# Substitutions in an antibody Fv designed against Drosophila krasavietz

Target, protein krasavietz (kra) from Drosophila melanogaster: KLHKAQASQEAKRELQQALIDDINDEKPYNEITSDIKDFSQRTNIPDHEIIVIIWSTIMSLGEWNKKEELVTDQAVRHLKNYCPLLQAFASTDRSELALILKVQEFCYENMNFMKAFQKIILLFYKTEVLSEEIILRWYKEGHSNKGKMHFLEQMRKFVEWLQSAEEESESE

Starting Fv, numbered sequentially along each chain: VH: EVQLVESGAEVKKPGSSVKVSCKASGGTFSIYAISWVRQAPGQGLEWMGRIIPIWDEAKYAQKFQGRVTITADESTSTAYMELSSLRSEDTAVYYCARDDEFYFDYMDVWGQGTTVTVSS VL: QSALTQPASVSGSLGQSVTISCTGTSSDVGGYNYVSWYQQHPGKAPNLMIYEVSNRPGVSNRFSGSKSGNTASLTISGLQAEDEADYYCSSYTSSNTYVFGGGTKLTVL

Here is the predicted structure of the unmutated complex.
């Protein structure tokens, strides 16, 4: 069990490096996606673990501003470029929830990103990386305890907007 | 298909304020940015600021900081731009525009423009 | 508040090509791939022609955009009479604002 967990961690580090190499080589996203899918098949790493590695790798490539008011727009601009890659691996409810939880963790652990969460989630909603259903599930009970009160309050108006669009005929 | 319709022309005295409205129809309002851009007679375009209505989040160009207030009313799908302490140099056509992609870099739907004339 | 520099006017003959330049700094045109071009006919609102340096929002492929360093370019090929208009570049800035160029009047001869 421990050796299997260590071997899985080695494969994940190898995937991260392969992704960095593909991005540095300026490969088109369809080729990067194929490379990752081949790796995933050889190593049996599921999409909900792949998408988290993609997120972490993409964010490691940024040179982030220390000022909170500047980093949010910087992050959205950076992530916009990689949404096609993230979407390719947002294949299940599990993978979408894993992504939003990783974003929550990232923003909690990086103080300059504390106010960026809602804009990142909005970007992922508009680019169809995250579905309405999974955002609502995260809000209701799928979130972690990391900064819970802060991120739930941050998301409140967006979630209310999503809910009114779903309940328009009954909530009037 | 989103459409933006602005309020009618205004004539104002120096030192007063003007509030221009921009009503959106035919699409989603609250989660897109609305920018305000003005154009003085015979001159170029000048970005004034923007709002993201769902969060009531406004950002202003430095030149207008302190004189401009941009707000939104989600219930009516209407954005507002109020410019105070008017001067003759503020005579311009005032456009609202929606940014349909990520709030940053392109304004794809424009209002028809509101002429504001500041004269003594 | 950086101003983007455009030539005041350019001209070209029917069927030919023209290029309009837009020069900024590393804090706007050079630092980001968020450069847009707008066409404005007299008395009308601007119309988006190019976004993200080179992408077309469903407009004619006679319009193309590019960037090198701090200078963006709009090229209009196969000039037609209706291309006669004012053209503005715009860029996102490091201050999270937009700026416009001063505009270029295109005359079709």
């Amino acid at each position: 069990k421990l050796h299997k967990a260590q071997a899985s961690q080695e494969a994940k580090r190898e995937l991260q490096q392969a992704l960095i190499d593909d991005i540095n080589d300026e490969k088109p996203y369809n080729e990067i996606t194929s490379d990752i899918k081949d790796f995933s098949q050889r190593t049996n790493i599921p999409d909900h673990e792949i998408i988290v590695i993609i997120w972490s790798t993409i964010m490691s490539l940024g040179e982030w501003n220390k000022k909170e008011e500047l980093v949010t727009d910087q992050a959205v601009r950076h992530l916009k470029n990689y949404c096609p890659l993230l979407q390719a691996f947002a294949s299940t409810d599990r993978s979408e929830l894993a992504l939003i939880l990783k974003v929550q963790e990232f923003c909690y652990e990086n103080m300059n990103f504390m106010k960026a969460f809602q804009k990142i989630i909005l970007l992922f909603y508009k680019t169809e990386v995250l579905s309405e259903e999974i955002i609502l599930r995260w809000y209701k009970e799928g979130h972690s305890n990391k900064g819970k009160m802060h991120f739930l309050e941050q998301m409140r108006k967006f979630v209310e907007w999503l809910q009114s669009a779903e309940e328009e005929s009954e909530s009037e | 298909e989103v459409q933006l319709v602005e309020s009618g022309a205004e004539v104002k005295k120096p030192g007063s304020s003007v509030k221009v409205s921009c009503k959106a129809s035919g699409g989603t309002f609250s989660i897109y940015a609305i920018s305000w851009v003005r154009q003085a007679p015979g001159q170029g375009l000048e970005w004034m600021g923007r709002i993201i209505p769902i969060w009531d989040e406004a950002k202003y160009a430095q030149k207008f900081q302190g004189r401009v207030t941009i707000t939104a009313d989600e219930s009516t799908s209407t954005a507002y731009m109020e410019l105070s302490s008017l001067r003759s140099e503020d005579t311009a056509v005032y456009y609202c525009a929606r940014d349909d992609e990520f709030y940053f870099d392109y304004m794809d739907v424009w209002g028809q423009g509101t002429t504001v004339t500041v004269s003594s | 508040q950086s101003a983007l520099t455009q030539p005041a006017s350019v001209s070209g003959s029917l069927g030919q090509s023209v290029t309009i330049s837009c020069t900024g700094t590393s804090s706007d045109v050079g630092g980001y791939n968020y450069v847009s071009w707008y066409q404005q006919h007299p008395g009308k609102a601007p119309n988006l022609m190019i976004y993200e340096v080179s992408n077309r929002p469903g407009v004619s492929n006679r319009f193309s955009g590019s960037k090198s360093g701090n200078t963006a370019s709009l090229t209009i090929s196969g000039l037609q009479a209706e291309d006669e208009a004012d053209y503005y570049c715009s860029s996102y800035t490091s201050s999270n604002t937009y700026v416009f160029g001063g505009g270029t009047k295109l005359t079709v001869l």

All structures and binding changes below came from a computational model that assessed predicted interfaces, and none was measured.

## Design 1

Heavy I54D and E57D in CDR-H2, together with light N96W in CDR-L3, reduced predicted binding relative to the starting Fv, which remained the parent. Heavy I54 had rested against target K157, F158 and W161, heavy E57 had formed a salt bridge with target K119, and light N96 had hydrogen-bonded to target D73 and the E69 backbone. The variant could not be placed reliably. A charge beside the aromatic patch may have been costly, but no substitution was isolated.

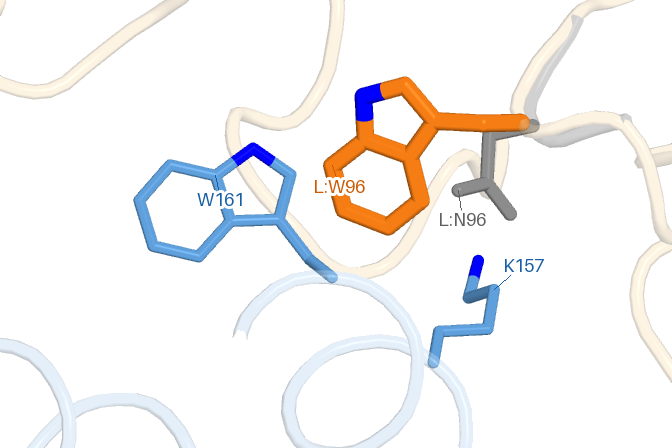
Light N96W with target K157 and W161, the old binder overlaid on the new pose (old side chain gray, new orange, target residues blue). In every panel, a dashed line is a polar contact in that particular model; the text follows the consensus of the predictions, so the two can differ.

## Design 2

A design carrying heavy Y32F, S35H and R50G ranked worse than the parent. Heavy Y32 in CDR-H1 had lain against target K126, heavy R50 in CDR-H2 had only grazed target D73, and heavy S35 had made no stable contact. The new binding mode was uncertain, leaving the loss unexplained.

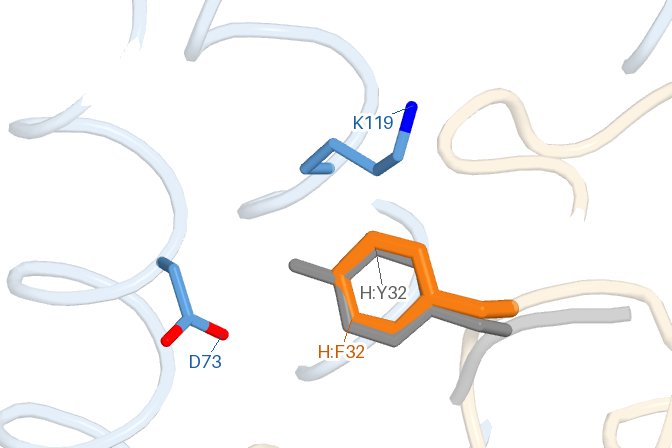
Heavy Y32F with target D73 and K119, the old binder overlaid on the new pose.

## Design 3

Heavy S35H and R50G, without Y32F, also underperformed in silico and gave no dependable pose. Removing the heavy Y32 hydroxyl was therefore not needed for a loss. Neither replaced residue had engaged the target much, suggesting an indirect effect.

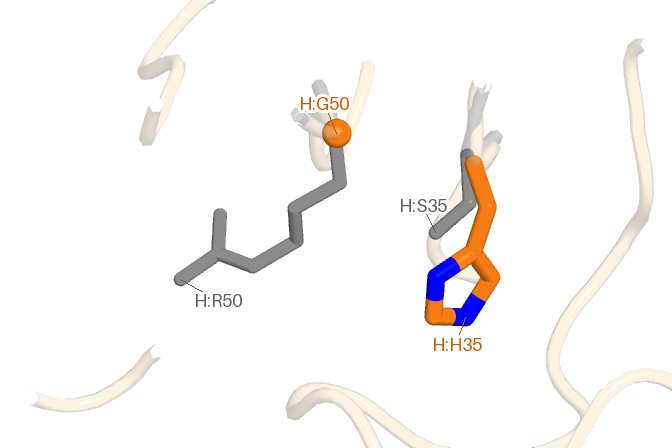
Heavy R50G and S35H, the old binder overlaid on the new pose.

## Design 4

Heavy T28I in CDR-H1 and light Y32N in CDR-L1 left predicted binding about unchanged and were not kept. Heavy T28 had contacted target W161, and light Y32 target R77. The two effects may have been small or opposed, but the pose was too uncertain to tell.

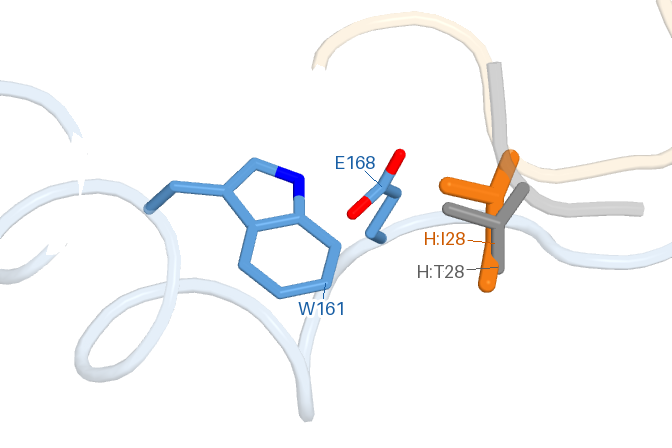
Heavy T28I with target W161 and E168.

## Design 5

With heavy T28I, A33T and R50G, the design ranked far better and became the parent. Heavy I28 kept the contact with target W161, heavy T33 made no stable contact, and heavy G50 gave up arginine's marginal approach to target D73. Heavy S30 now also met target W161, while target K126 gained packing from heavy I31 and a hydrogen bond from the heavy D100 backbone. Heavy Y103, heavy F104 and light Y32 lost contact with target L122, V76 and R77, respectively.

Removing the bulky arginine may have let the loops settle differently. However, R50G had accompanied losses when paired with heavy S35H, so any benefit appeared to depend on context.

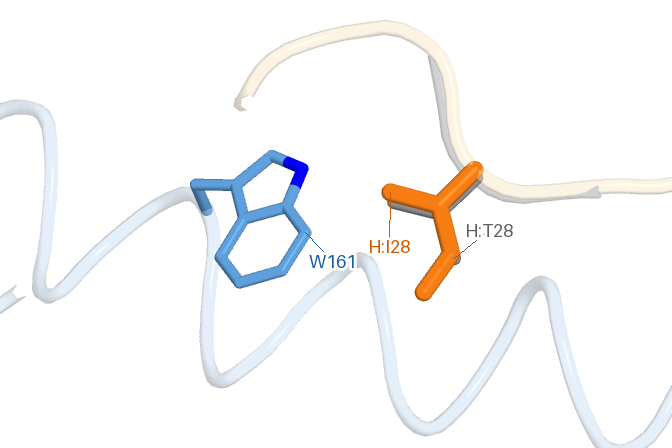
Heavy T28I with target W161.

## Design 6

The predicted effect of light G31S and N33D in CDR-L1, with light Y92W in CDR-L3, was negative. Neither CDR-L1 position held the target before or after. The larger light W92 retained packing against target R77 and added D73, but heavy S30 lost target W161, and heavy I31 lost target L122 and K126. These distant losses may have outweighed the local gain.

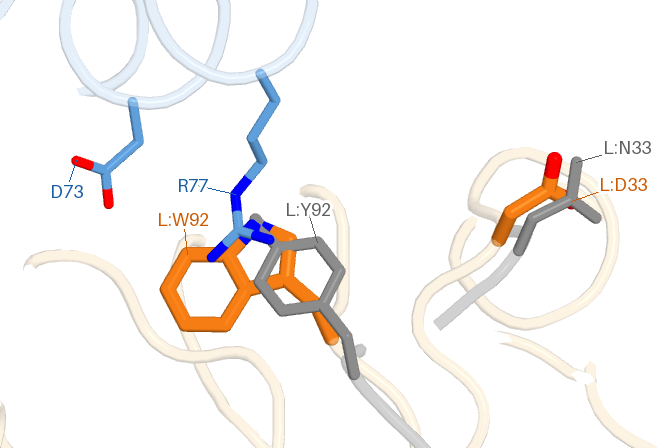
Light Y92W and N33D with target D73 and R77.

## Design 7

Heavy G27Y, I28T and T33A, combined with light S94G, were predicted to weaken binding greatly. Of the replaced residues, only heavy I28 had steadily contacted the target, at W161. No reliable pose emerged, so the contacts could not identify the cause.

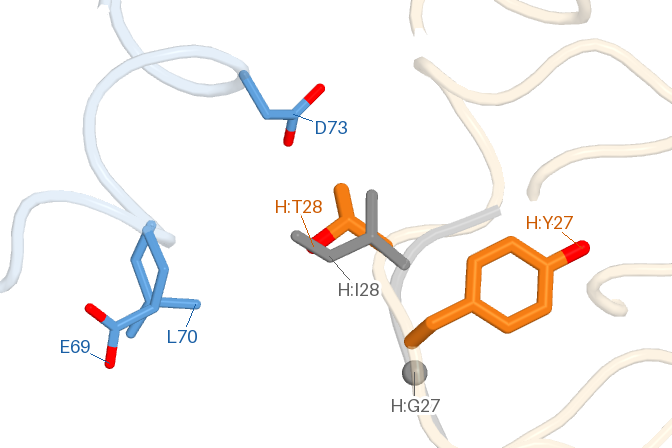
Heavy I28T and G27Y with target E69, L70 and D73, the old binder overlaid on the new pose.

## Design 8

Heavy T33A and S35H ranked about level with the parent, which was retained. Neither position engaged the target before or after, although heavy S30 lost its contact with target W161. Heavy T33 thus seemed dispensable, and heavy H35 was tolerated in this combination.

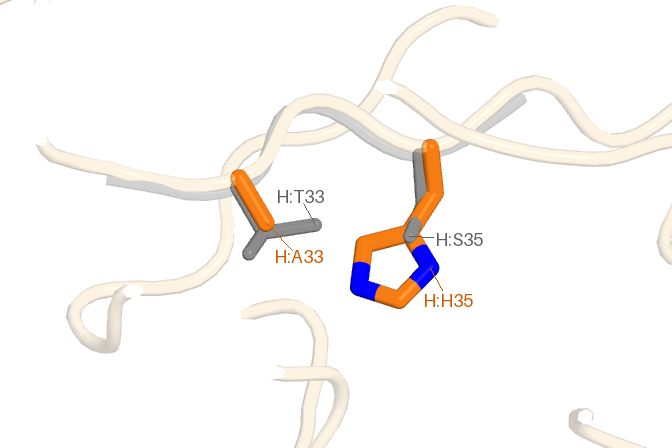
Heavy T33A and S35H.

## Design 9

Heavy I28T, T33A and D100S, with light T25S and G31S, improved predicted binding and gave a new parent. The pose shifted. In CDR-H3, heavy S100 only brushed target K126, where D100 had made a backbone hydrogen bond, and the heavy E101 backbone now bonded to that lysine. Heavy F102 gained a backbone hydrogen bond to target K119 and packing against Y125.

CDR-H1 loosened: heavy T28 only skimmed target W161, heavy S30 left it, and heavy I31 lost target L122 and K126. Light S31 just reached target N81, while light S25 made no stable contact. A small neutral residue at heavy 100 may have let CDR-H3 seat better, though this was not isolated. Of the design 5 substitutions, only heavy R50G remained.

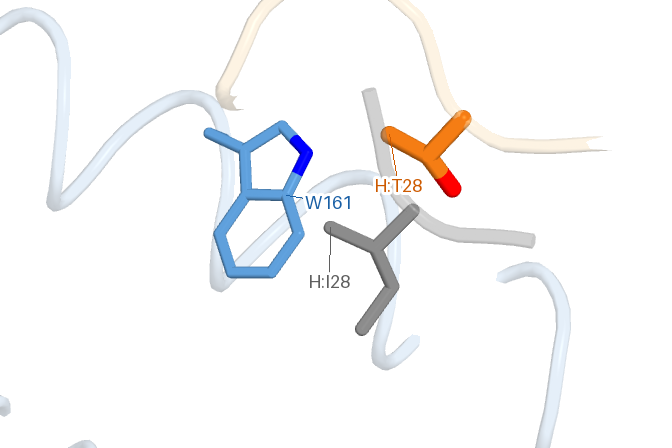
Heavy I28T with target W161.

## Design 10

Heavy S100Q alone had no appreciable predicted effect and was not adopted. Glutamine, like serine, made only glancing contact with target K126, so small size appeared unnecessary. New packing of light Y34 on target K80 and light N96 on target L70 may have been offset by heavy E57 approaching the like-charged target D73.

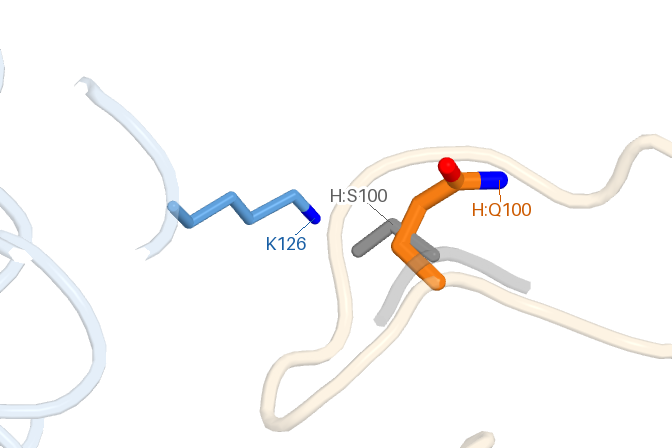
Heavy S100Q with target K126.

## Design 11

After heavy G27Y and K59Y and light S31G, predicted binding was essentially unchanged, and the parent stood. Heavy K59 in CDR-H2 had formed a salt bridge with target D73, whereas tyrosine merely grazed target K119. The light G31 backbone hydrogen-bonded to target N81, and heavy Y27 found no stable partner. New aromatic packing, of heavy W55 on target F158 and heavy F102 on target W161, may have balanced losses that included the salt bridge and the heavy F102 bond to target K119.

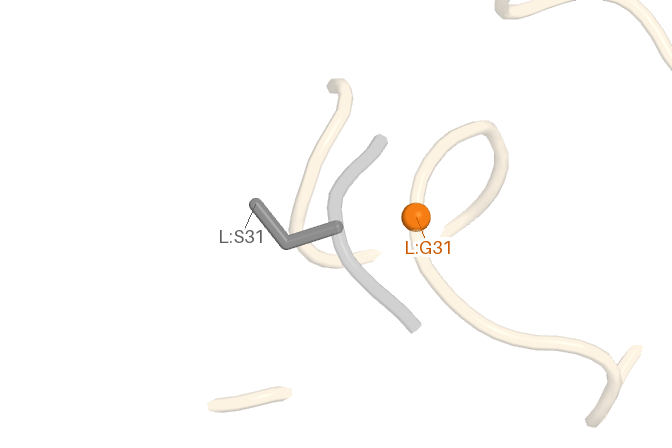
Light S31G.

## Design 12

The combination of heavy G27Y, S35H and S100D ranked far worse. Heavy Y27 and H35 made no stable target contact. Heavy D100 recovered its backbone hydrogen bond to target K126, and the heavy S30 and I31 contacts lost in design 9 returned. However, CDR-H2 lost the packing of heavy I54 on target K157, the hydrogen bond from heavy W55 to target Q118, and the salt bridge from heavy K59 to target D73. Aspartate may have favored the earlier arrangement, but the other substitutions could have contributed.

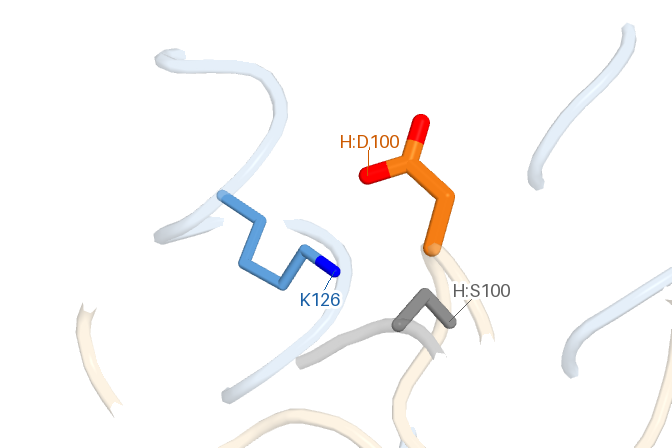
Heavy S100D with target K126.

## Design 13

The single CDR-L3 substitution light T93A slightly outperformed the parent in silico and was carried forward. Light T93 had made a backbone hydrogen bond to target R77, which alanine scarcely touched. The contacts did not explain this small gain.

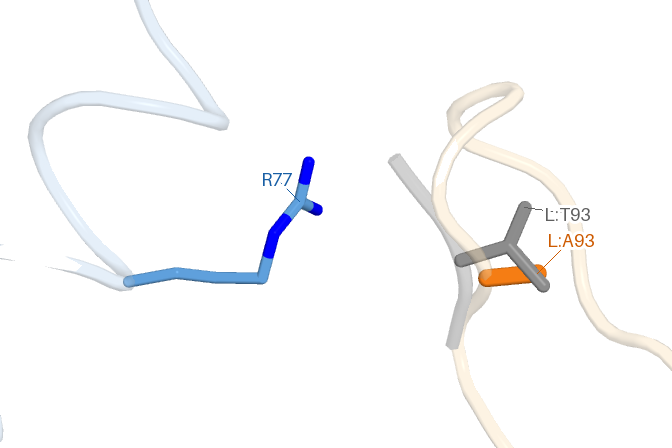
Light T93A with target R77.

## Design 14

Heavy I54L and W55F, with light S25T, sharply reduced predicted binding. Heavy I54 had packed against target K157 and W161, while heavy W55 had lain against target Q118 and L122 and hydrogen-bonded to Q118. Light S25 had made no stable contact. Phenylalanine lacks tryptophan's hydrogen-bond donor, and leucine branches differently from isoleucine, so these conservative changes may have spoiled a specific fit. With no trustworthy pose, this remained an inference.

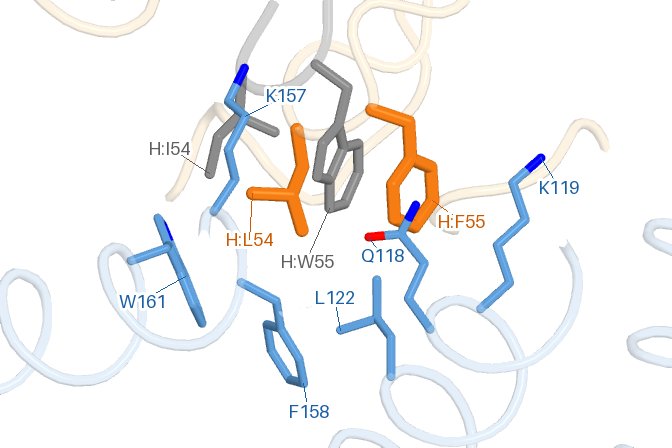
Heavy W55F and I54L with target Q118, K119, L122, K157, F158 and W161.

## Design 15

Heavy S35H paired with light S31G was predicted to weaken binding. Heavy 35 again made no stable contact, and light G31 lost serine's faint contact with target N81. The pose shifted: CDR-H1 regained packing on target W161 and K126, but heavy E101 and F102 lost their backbone hydrogen bonds to target K126 and K119. This suggested that CDR-H1 packing was a poor exchange for those CDR-H3 bonds.

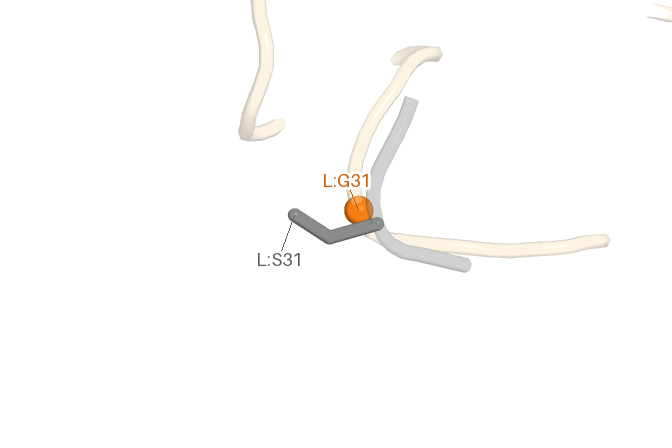
Light S31G, the old binder overlaid on the new pose.

## Final design and target preferences

Design 13 was the best overall and ranked far better than the starting Fv. It carried heavy R50G and D100S and light T25S, G31S and T93A, and its interface was predicted with moderate confidence.

Final sequence: VH: EVQLVESGAEVKKPGSSVKVSCKASGGTFSIYAISWVRQAPGQGLEWMGGIIPIWDEAKYAQKFQGRVTITADESTSTAYMELSSLRSEDTAVYYCARDSEFYFDYMDVWGQGTTVTVSS VL: QSALTQPASVSGSLGQSVTISCTGSSSDVGSYNYVSWYQQHPGKAPNLMIYEVSNRPGVSNRFSGSKSGNTASLTISGLQAEDEADYYCSSYASSNTYVFGGGTKLTVL

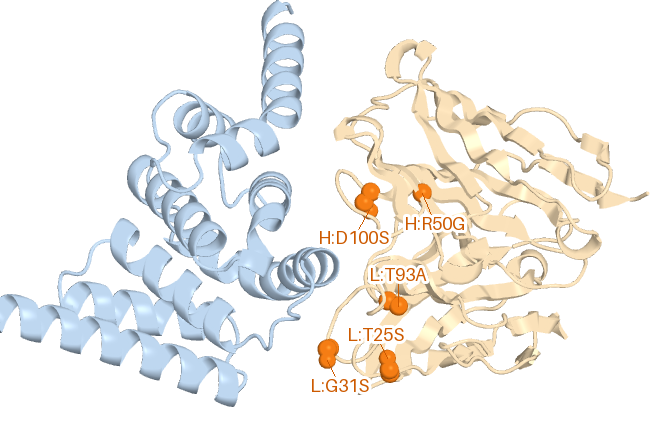
The final complex, with the target pale blue, the binder pale orange and side chains that differ from the start as orange spheres.

None of the retained substitutions made a substantial target contact, so they probably acted by repositioning other residues. The predictions favored a hydrophobic and aromatic core: heavy I31 and I54 against target W161, heavy W55 against target L122 with a hydrogen bond to Q118, heavy F102 against target L122, Y125 and F158, and heavy Y103 among target V76, K119, L122, L123 and K126. The heavy E101 and F102 backbones bonded to target K126 and K119.

Around this core, the favored interface matched charges, pairing heavy E57 with target K119, heavy D105 and light E52 with target K80, and heavy K59 with target D73, although the last was replaceable in one combination. Light Y32 and Y34 supplied aromatic packing for target R77, while light Y92 and N96 hydrogen-bonded to target D73 and R77, respectively.

The best-ranked designs had glycine at heavy 50 and a neutral polar residue, serine or glutamine, at heavy 100. The predictions disfavored combinations that altered heavy I54 or W55, restored heavy D100, or put tryptophan at light 92 or 96. Heavy S35H and G27Y never appeared in an improved design, although neither was tested alone.